Side-chain swaps in a minibinder against a bacterial STAS domain

A surface that mixes greasy and polar groups poses a chemical problem: a binder must cover the nonpolar parts without stranding polar atoms that were content in water. This site on a bacterial STAS domain-containing protein was such a surface. Its helices displayed alanines, leucines, a methionine and a tryptophan among glutamines and a glutamate, beside a loop bearing histidines.

The target sequence was: MAIEFTQDLATFHGVIGVEDAETLLEWLQNRPRAKVDLSACTHLHPANLQVLMAAKTAVGAWPTDPGLAAWLKPALEI

The starting binder, 78 residues long, was: EKKKFIAELIRENEEEFLKYIIELTGGNEEEIKFLIKMWKALVRQLENEPDISEEIAKEYIKDFFKYVELVLKLLRSR

Co-folded model of the target and the binder:
């Protein structure tokens, strides 16, 4: 399972593809306090990036994958 | 060259994207600014993904366009 959802935390595992974007969007729509844990995320399809940006989602943990973290962090921080 | 291919693909689709979001938002400047920020994030992703093919880059842009309206609805609900 690529994204694990708890009450207010979504944990991303490995490759997060386009198929996860609508579920992520719906989950975020009712959760203004939601955070994402990206530590184990190795790839993020652009649709999921759009969703995270539009929801202004807080990042609880950045990817440990340095290639992903280098560009994703600036993209999400404002 | 990969960078020039990516740059050309971005340039070709950027005008279409701008026209689309002006119509979609009814000219709302704050929403247009945010959607442009999302486009720039896609550009950053395309520039930073190693070994991305032209076909995959085109699919990312197609998927990006597909989700713009849904993501705008999310933005408006926040």
């Amino acid at each position: 399972m690529a994204i694990e959802f708890t009450q207010d935390l979504a944990t991303f595992h490995g490759v997060i593809g386009v198929e996860d974007a609508e579920t992520l969007l719906e989950w975020l729509q009712n959760r203004p306090r939601a955070k994402v844990d990206l530590s184990a995320c190795t790839h993020l399809h652009p649709a999921n990036l759009q969703v995270l940006m539009a929801a202004k989602t807080a990042v609880g943990a950045w990817p440990t994958d340095p290639g992903l973290a280098a560009w994703l962090k600036p993209a999400l921080e404002i | 060259e990969k960078k020039k291919f990516i740059a050309e693909l971005i340039r070709e689709n950027e005008e279409e994207f701008l026209k689309y979001i002006i119509e979609l938002t009814g000219g709302n400047e704050e929403e247009i600014k945010f959607l442009i920020k999302m486009w720039k994030a896609l550009v950053r992703q395309l520039e930073n993904e190693p070994d991305i093919s032209e076909e995959i880059a085109k699919e990312y842009i197609k998927d990006f366009f597909k989700y713009v309206e849904l993501v705008l609805k999310l933005l408006r609900s926040r």

All structures and outcomes described here were computed, and none came from a laboratory assay. The binder faced the target mainly with its second and third helices. In each round, a script made one or more swaps in the template, meaning the best design so far. Residues belong to the binder unless identified as the target's.

Round 1 made R44→L in helix 2, where the arginine had rested against target W71. In simulations of the complex, the variant was predicted to bind more favorably than the starting design, and it became the template. The leucine settled on the target's P74 and A75, and binder A41 also reached that alanine. A compact hydrocarbon probably suited this nonpolar patch better than a long, charged side chain.

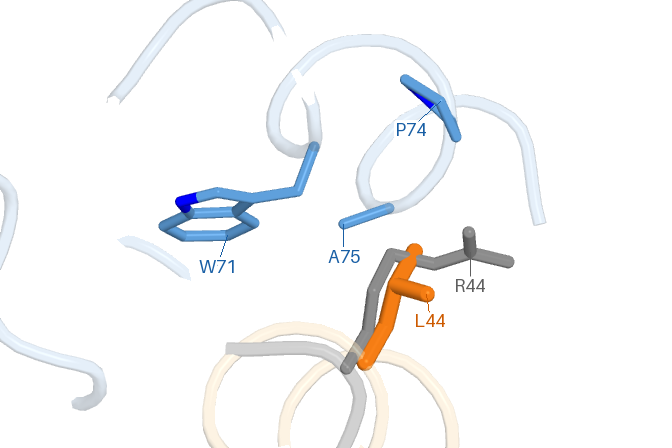
R44→L is shown with the old side chain in gray, the new one in orange, and target W71, P74 and A75 in blue. The close-ups each come from a single predicted structure, whose polar contacts are dashed; the text follows the consensus of the predictions, so the two can differ.

Round 2 combined K40→T, L70→V and R78→S. K40 had grazed target I78, L70 had lain against target L25, and the terminal R78 had hydrogen-bonded to the backbone of target A55. With these swaps, the binder was predicted to bind worse, so the template stayed. T40 and S78 found no lasting partner, and V70 only skimmed target L25. Lost reach was a plausible cause, though no single swap could be blamed.

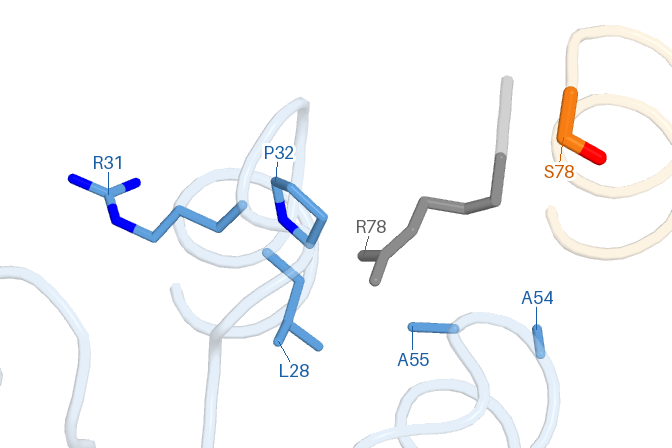
R78→S is shown with target L28, R31, P32, A54 and A55.

Round 3 tried K37→R in helix 2, where the lysine leaned on target I78. The sequence containing it bound with about the same modelled tightness and was not kept. Arginine made the same contact, suggesting that either long, positive side chain could serve.

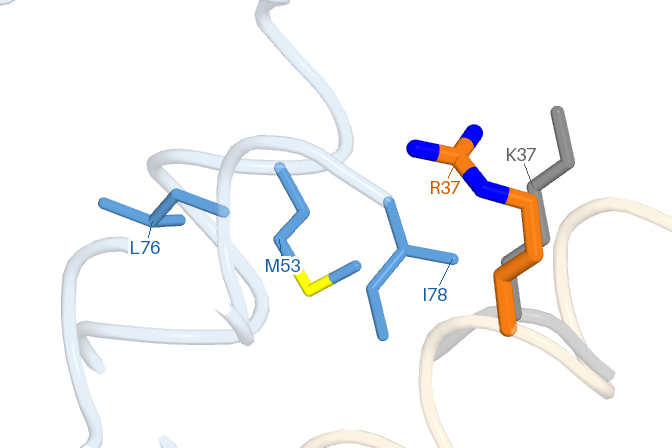
K37→R is shown with target M53, L76 and I78.

Round 4 made Q45→F in helix 2. The glutamine had hydrogen-bonded to the backbone of the target's L44 while lying against its P46 and W71. Grafting this swap onto the template loosened its predicted grip. Phenylalanine kept the packing and added target H43, but the backbone bond vanished, as did the bond from binder Y60 to that histidine. Extra nonpolar contact apparently could not repay the lost hydrogen bonds.

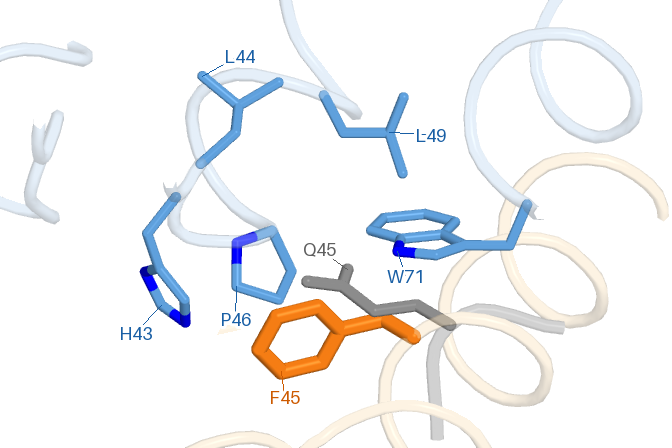
Q45→F is shown with target H43, L44, P46, L49 and W71.

Round 5 brought together L44→R, Y67→N and R78→Q. Binder L44 had covered target P74 and A75, Y67 in helix 3 had spanned target V18, E22 and A47, and R78 had held target A55. Once these swaps were in place, the binder was computed to bind far more loosely. R44 touched target W71 and P74, N67 hydrogen-bonded to target A47 and Q50, and Q78 bonded to target A54. These gains may not have offset losing the tyrosine's broad ring and undoing the earlier leucine swap.

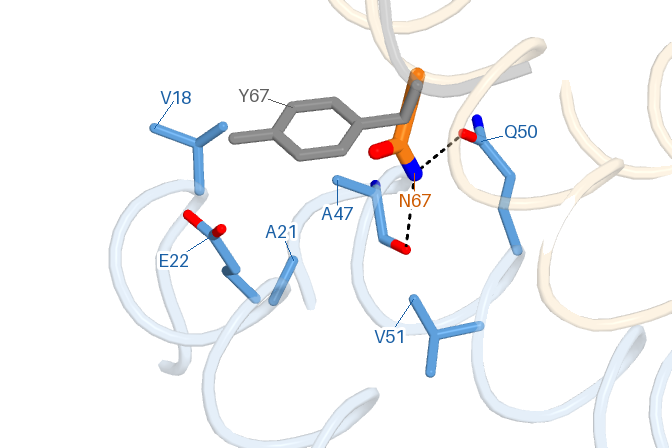
Y67→N is shown with target V18, A21, E22, A47, Q50 and V51.

Round 6 tested L70→Y in helix 3, where the leucine met target L25. The simulated variant was predicted to bind about as favorably as the template, which was retained. Tyrosine only brushed target L25, while neighboring contacts shifted in both directions. Close packing from position 70 therefore seemed dispensable.

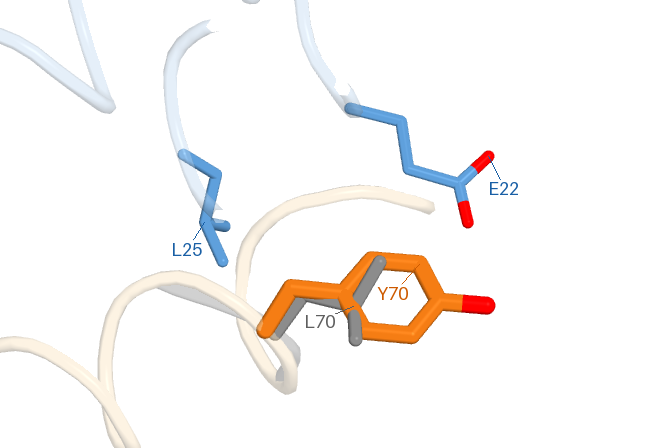
L70→Y is shown with target E22 and L25.

Round 7 introduced K40→Y, A41→P and L70→M. The small A41 had nestled against target M53 and A75, with K40 near target I78 and L70 on target L25. The prediction was that the binder would bind far worse. P41 kept the alanine's partners and added target L49 and W71, but binder L44 left its patch, and Y40 and M70 made little contact. Proline lacks the backbone NH that a helix relies on, so it may have distorted helix 2.

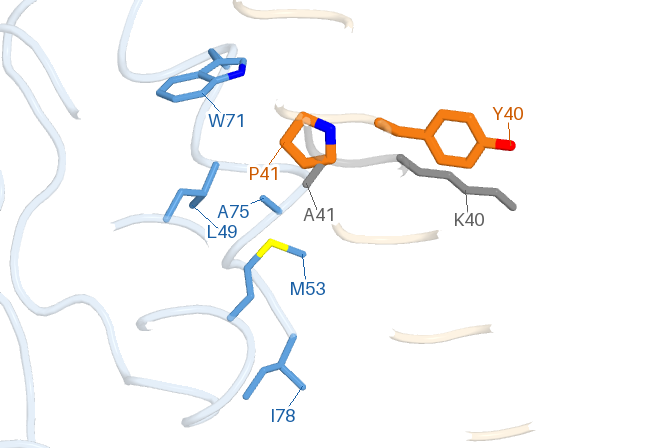
A41→P and K40→Y are shown with target L49, M53, W71, A75 and I78.

Round 8 combined Q45→V, E49→N and L75→V. Q45 had bonded to the target's backbone, E49 in the following loop had hydrogen-bonded to target H43, and L75 had skimmed target A54 and K56. This sequence was predicted to bind much more loosely. V45 touched only target W71, and N49 scarcely reached the histidine, although V75 now rested on target A54. Losing hydrogen bonds to the target's loop was the likeliest cost.

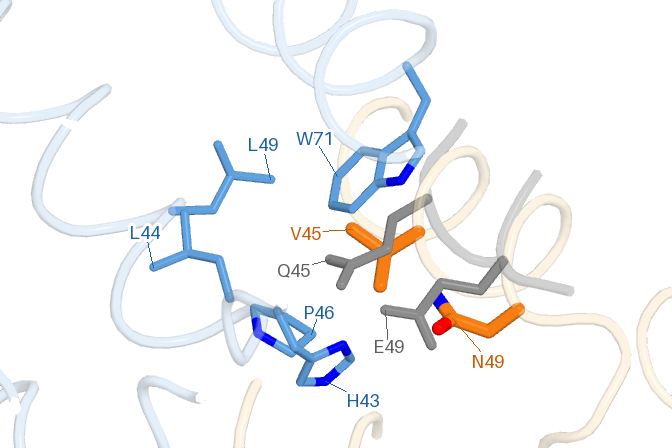
Q45→V and E49→N are shown with target H43, L44, P46, L49 and W71.

Round 9 made M38→R, Y60→V and R78→W. M38 in helix 2 had lain on target Q50 and M53, Y60 in helix 3 had engaged target H43, H45 and P46, and R78 had held target A55. Grafting the set onto the template greatly weakened its computed grip. The binder could not be placed reliably on the target, so no new contacts were available to explain the result.

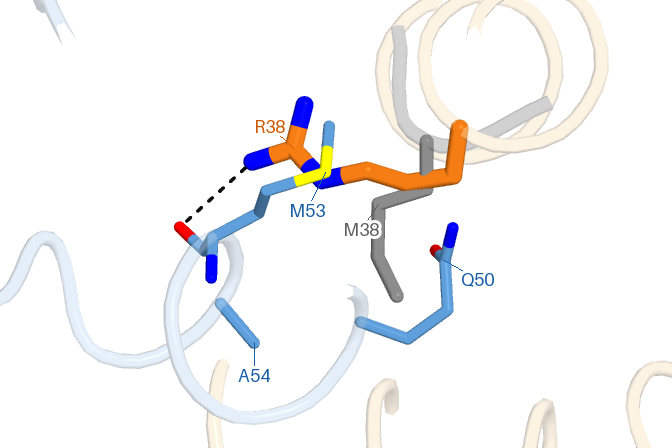
M38→R is shown with target Q50, M53 and A54.

Round 10 tried K40→G, E49→D and R78→A, replacing a glancing contact with target I78 and side chains bonded to target H43 and A55. In simulation, the variant was computed to bind less favorably than the template. D49 preserved the bond to the histidine, whereas G40 and A78 had no stable partners. The missing arginine or a flexible glycine within helix 2 could have been responsible.

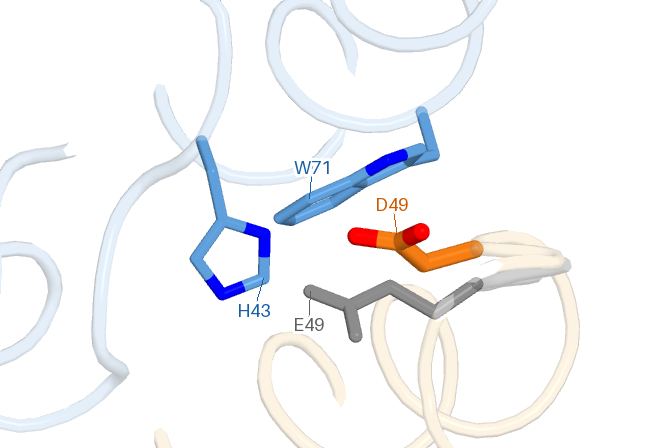
E49→D is shown with target H43 and W71.

Round 11 made Q45→V alone, at the glutamine that bonded to target L44 and touched target P46 and W71. With this swap, the binder was expected to bind far worse. Valine retained the packing but could not make the backbone bond, and its branched shape is also a poor fit for helices. This swap alone could thus have accounted for much of the loss in round 8.

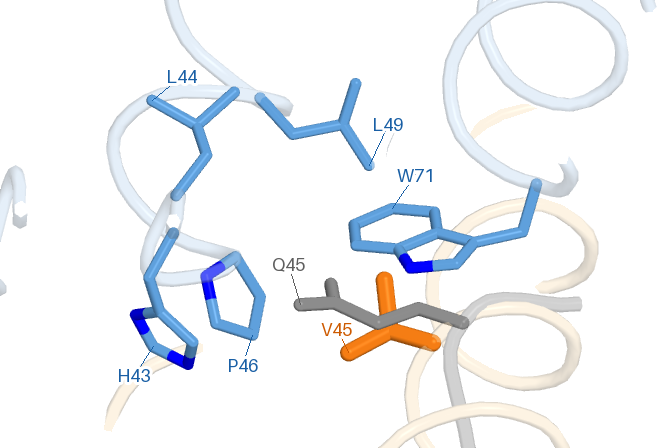
Q45→V is shown with target H43, L44, P46, L49 and W71.

Round 12 combined L44→F, V68→E and L74→S. Binder L44 had sat on target P74 and A75, V68 had grazed target Q50, and L74 in helix 3 had fitted among target L25, Q29, A54 and A55. The resulting sequence was predicted to bind far more loosely. S74 kept only target L25, F44 moved to target W71, and E68 stayed marginal. Stripping away the packing of both leucines probably mattered, though their shares could not be separated.

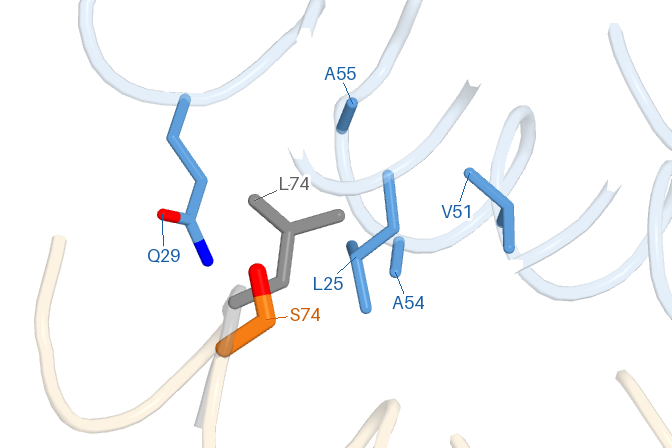
L74→S is shown with target L25, Q29, V51, A54 and A55.

Round 13 introduced K40→V, Q45→M and F64→V. K40 had brushed target I78, Q45 had bonded to target L44, and F64 had met target Q50 through packing and its own backbone. Adding these swaps loosened the template's predicted grip. M45 and V64 still lay against the target but lost their predecessors' hydrogen bonds, and V40 made no lasting contact. Methionine is about as long as glutamine, which again suggested that the amide mattered.

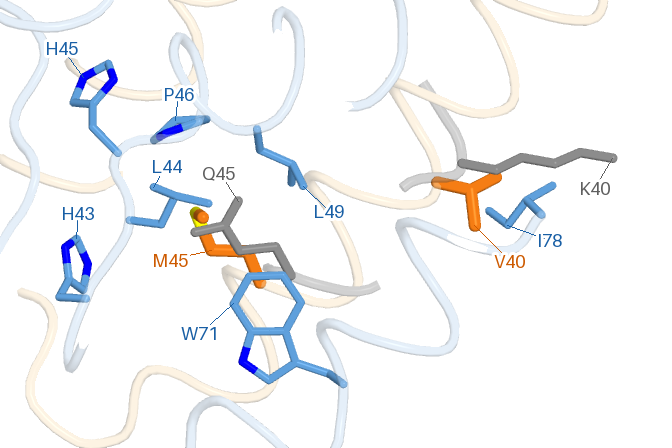
Q45→M and K40→V are shown with target H43, L44, H45, P46, L49, W71 and I78.

Round 14 made M38→Q, V68→L and L70→K. M38 had covered target Q50 and M53, V68 had skimmed target Q50, and L70 had rested on target L25. Once these swaps were made, the binder was predicted to bind more tightly, and it became the template. Q38 kept the methionine's packing while hydrogen-bonding to the side chain and backbone of target Q50. K70 formed a salt bridge with target E22, to which Y67 now also bonded, while L68 remained peripheral. Pairing these polar groups probably helped, but none of the three swaps was tested alone.

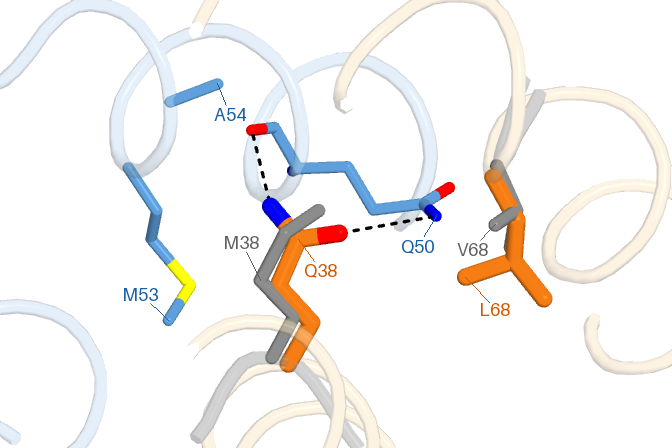
M38→Q and V68→L are shown with target Q50, M53 and A54.

Round 15 tried F34→L, E49→A and L74→E. F34 in helix 2 had covered target M53 and A54, E49 had bonded to target H43, and L74 had touched target Q29, A54 and A55. In simulations, this variant was predicted to bind far less favorably than the new template. L34 kept its partners, but A49 lost the histidine. E74 bonded to target Q29 and touched target L25 while leaving the alanines, which plausibly made poor neighbors for a charge.

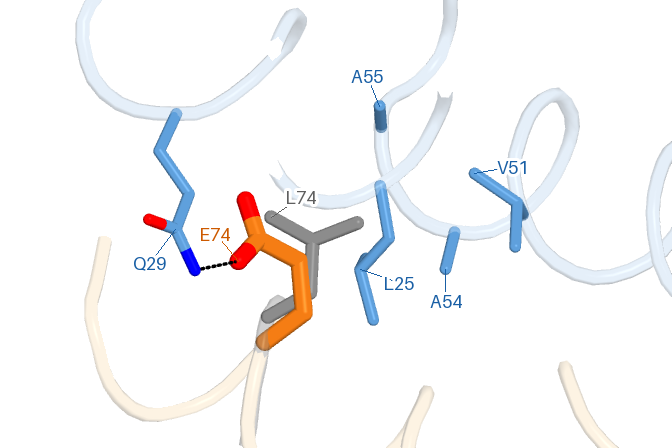
L74→E is shown with target L25, Q29, V51, A54 and A55.

Round 16 tested Y60→R, where the tyrosine hydrogen-bonded to target H43 and lay over target H45 and P46. With arginine there, the binder was predicted to bind worse. The same contacts persisted, so they did not explain the drop. A rigid ring may simply have fitted better than a flexible, charged chain.

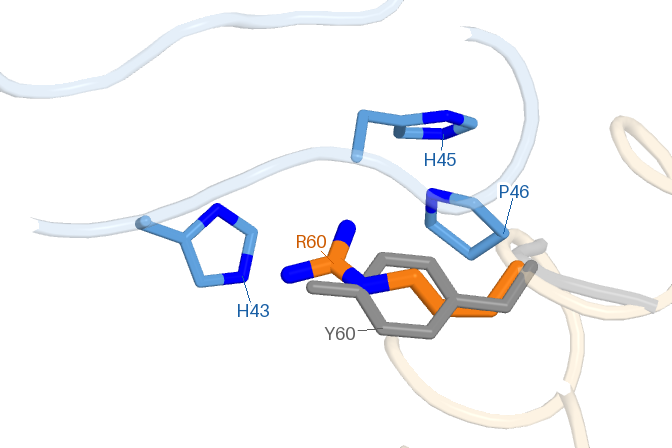
Y60→R is shown with target H43, H45 and P46.

Round 17 combined Q45→D, K70→Y and R78→A. Q45 had bonded to target L44, K70 had paired with target E22, and R78 had bonded to the backbone of target L28 and A55. The sequence carrying them was computed to bind much more loosely. All those polar links disappeared, leaving D45 on target W71, Y70 on target L25 and A78 just grazing target A54. The losses, spread across the interface, probably added up.

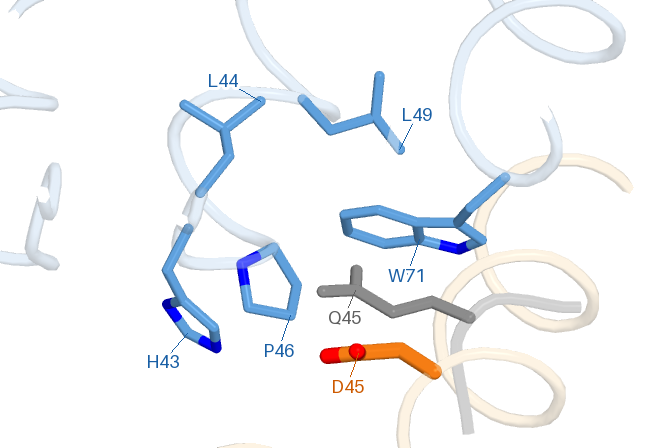
Q45→D is shown with target H43, L44, P46, L49 and W71.

Round 18 made L68→G in helix 3, where the leucine only brushed target Q50. Grafting it onto the template loosened the modelled grip. Glycine had the same faint contact, so the cause may have lain within the binder, perhaps in a less stable helix.

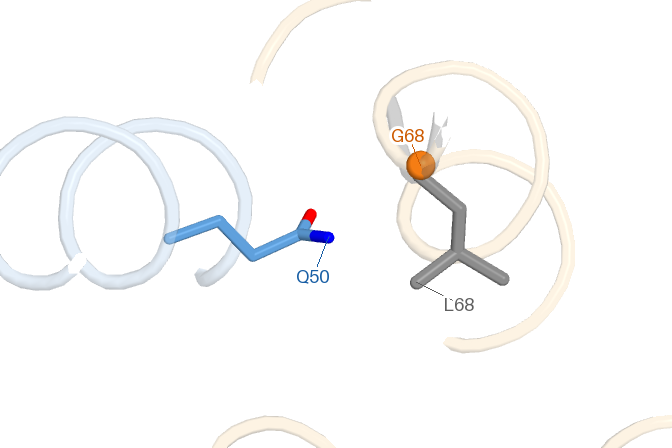
L68→G is shown with target Q50.

The best design overall came from round 14. It carried M38→Q, R44→L, V68→L and L70→K, and was predicted to bind better than the start, with a confidently modelled interface.

Its sequence was: EKKKFIAELIRENEEEFLKYIIELTGGNEEEIKFLIKQWKALVLQLENEPDISEEIAKEYIKDFFKYLEKVLKLLRSR

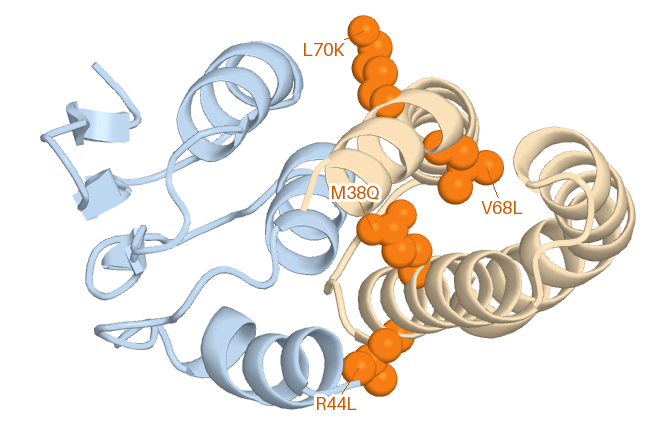
The final complex is shown with the target in pale blue, the binder in pale orange, and the side chains changed from the start as orange spheres.

Taken together, the predictions favored a binder that answered the target's polar groups while keeping its nonpolar patches covered. The clearest preference was glutamine at position 45, bonded to the backbone of target L44, since every design that replaced it fared worse. Single swaps also supported tyrosine at 60 against the target's histidine loop, and leucine at 44 over target P74 and A75.

Evidence from combined swaps was less direct. It favored glutamine at 38 for target Q50, lysine at 70 for target E22, an aromatic ring at 67, leucine at 74 against target A54 and A55, a partner at 49 for target H43, and arginine at 78 to reach the target's backbone. Position 37 accepted either lysine or arginine. The predictions argued against trading hydrogen bonds for mere packing, putting small or charged polar residues at 74, and placing proline or glycine within the binding helices, even where the side chain hardly met the target.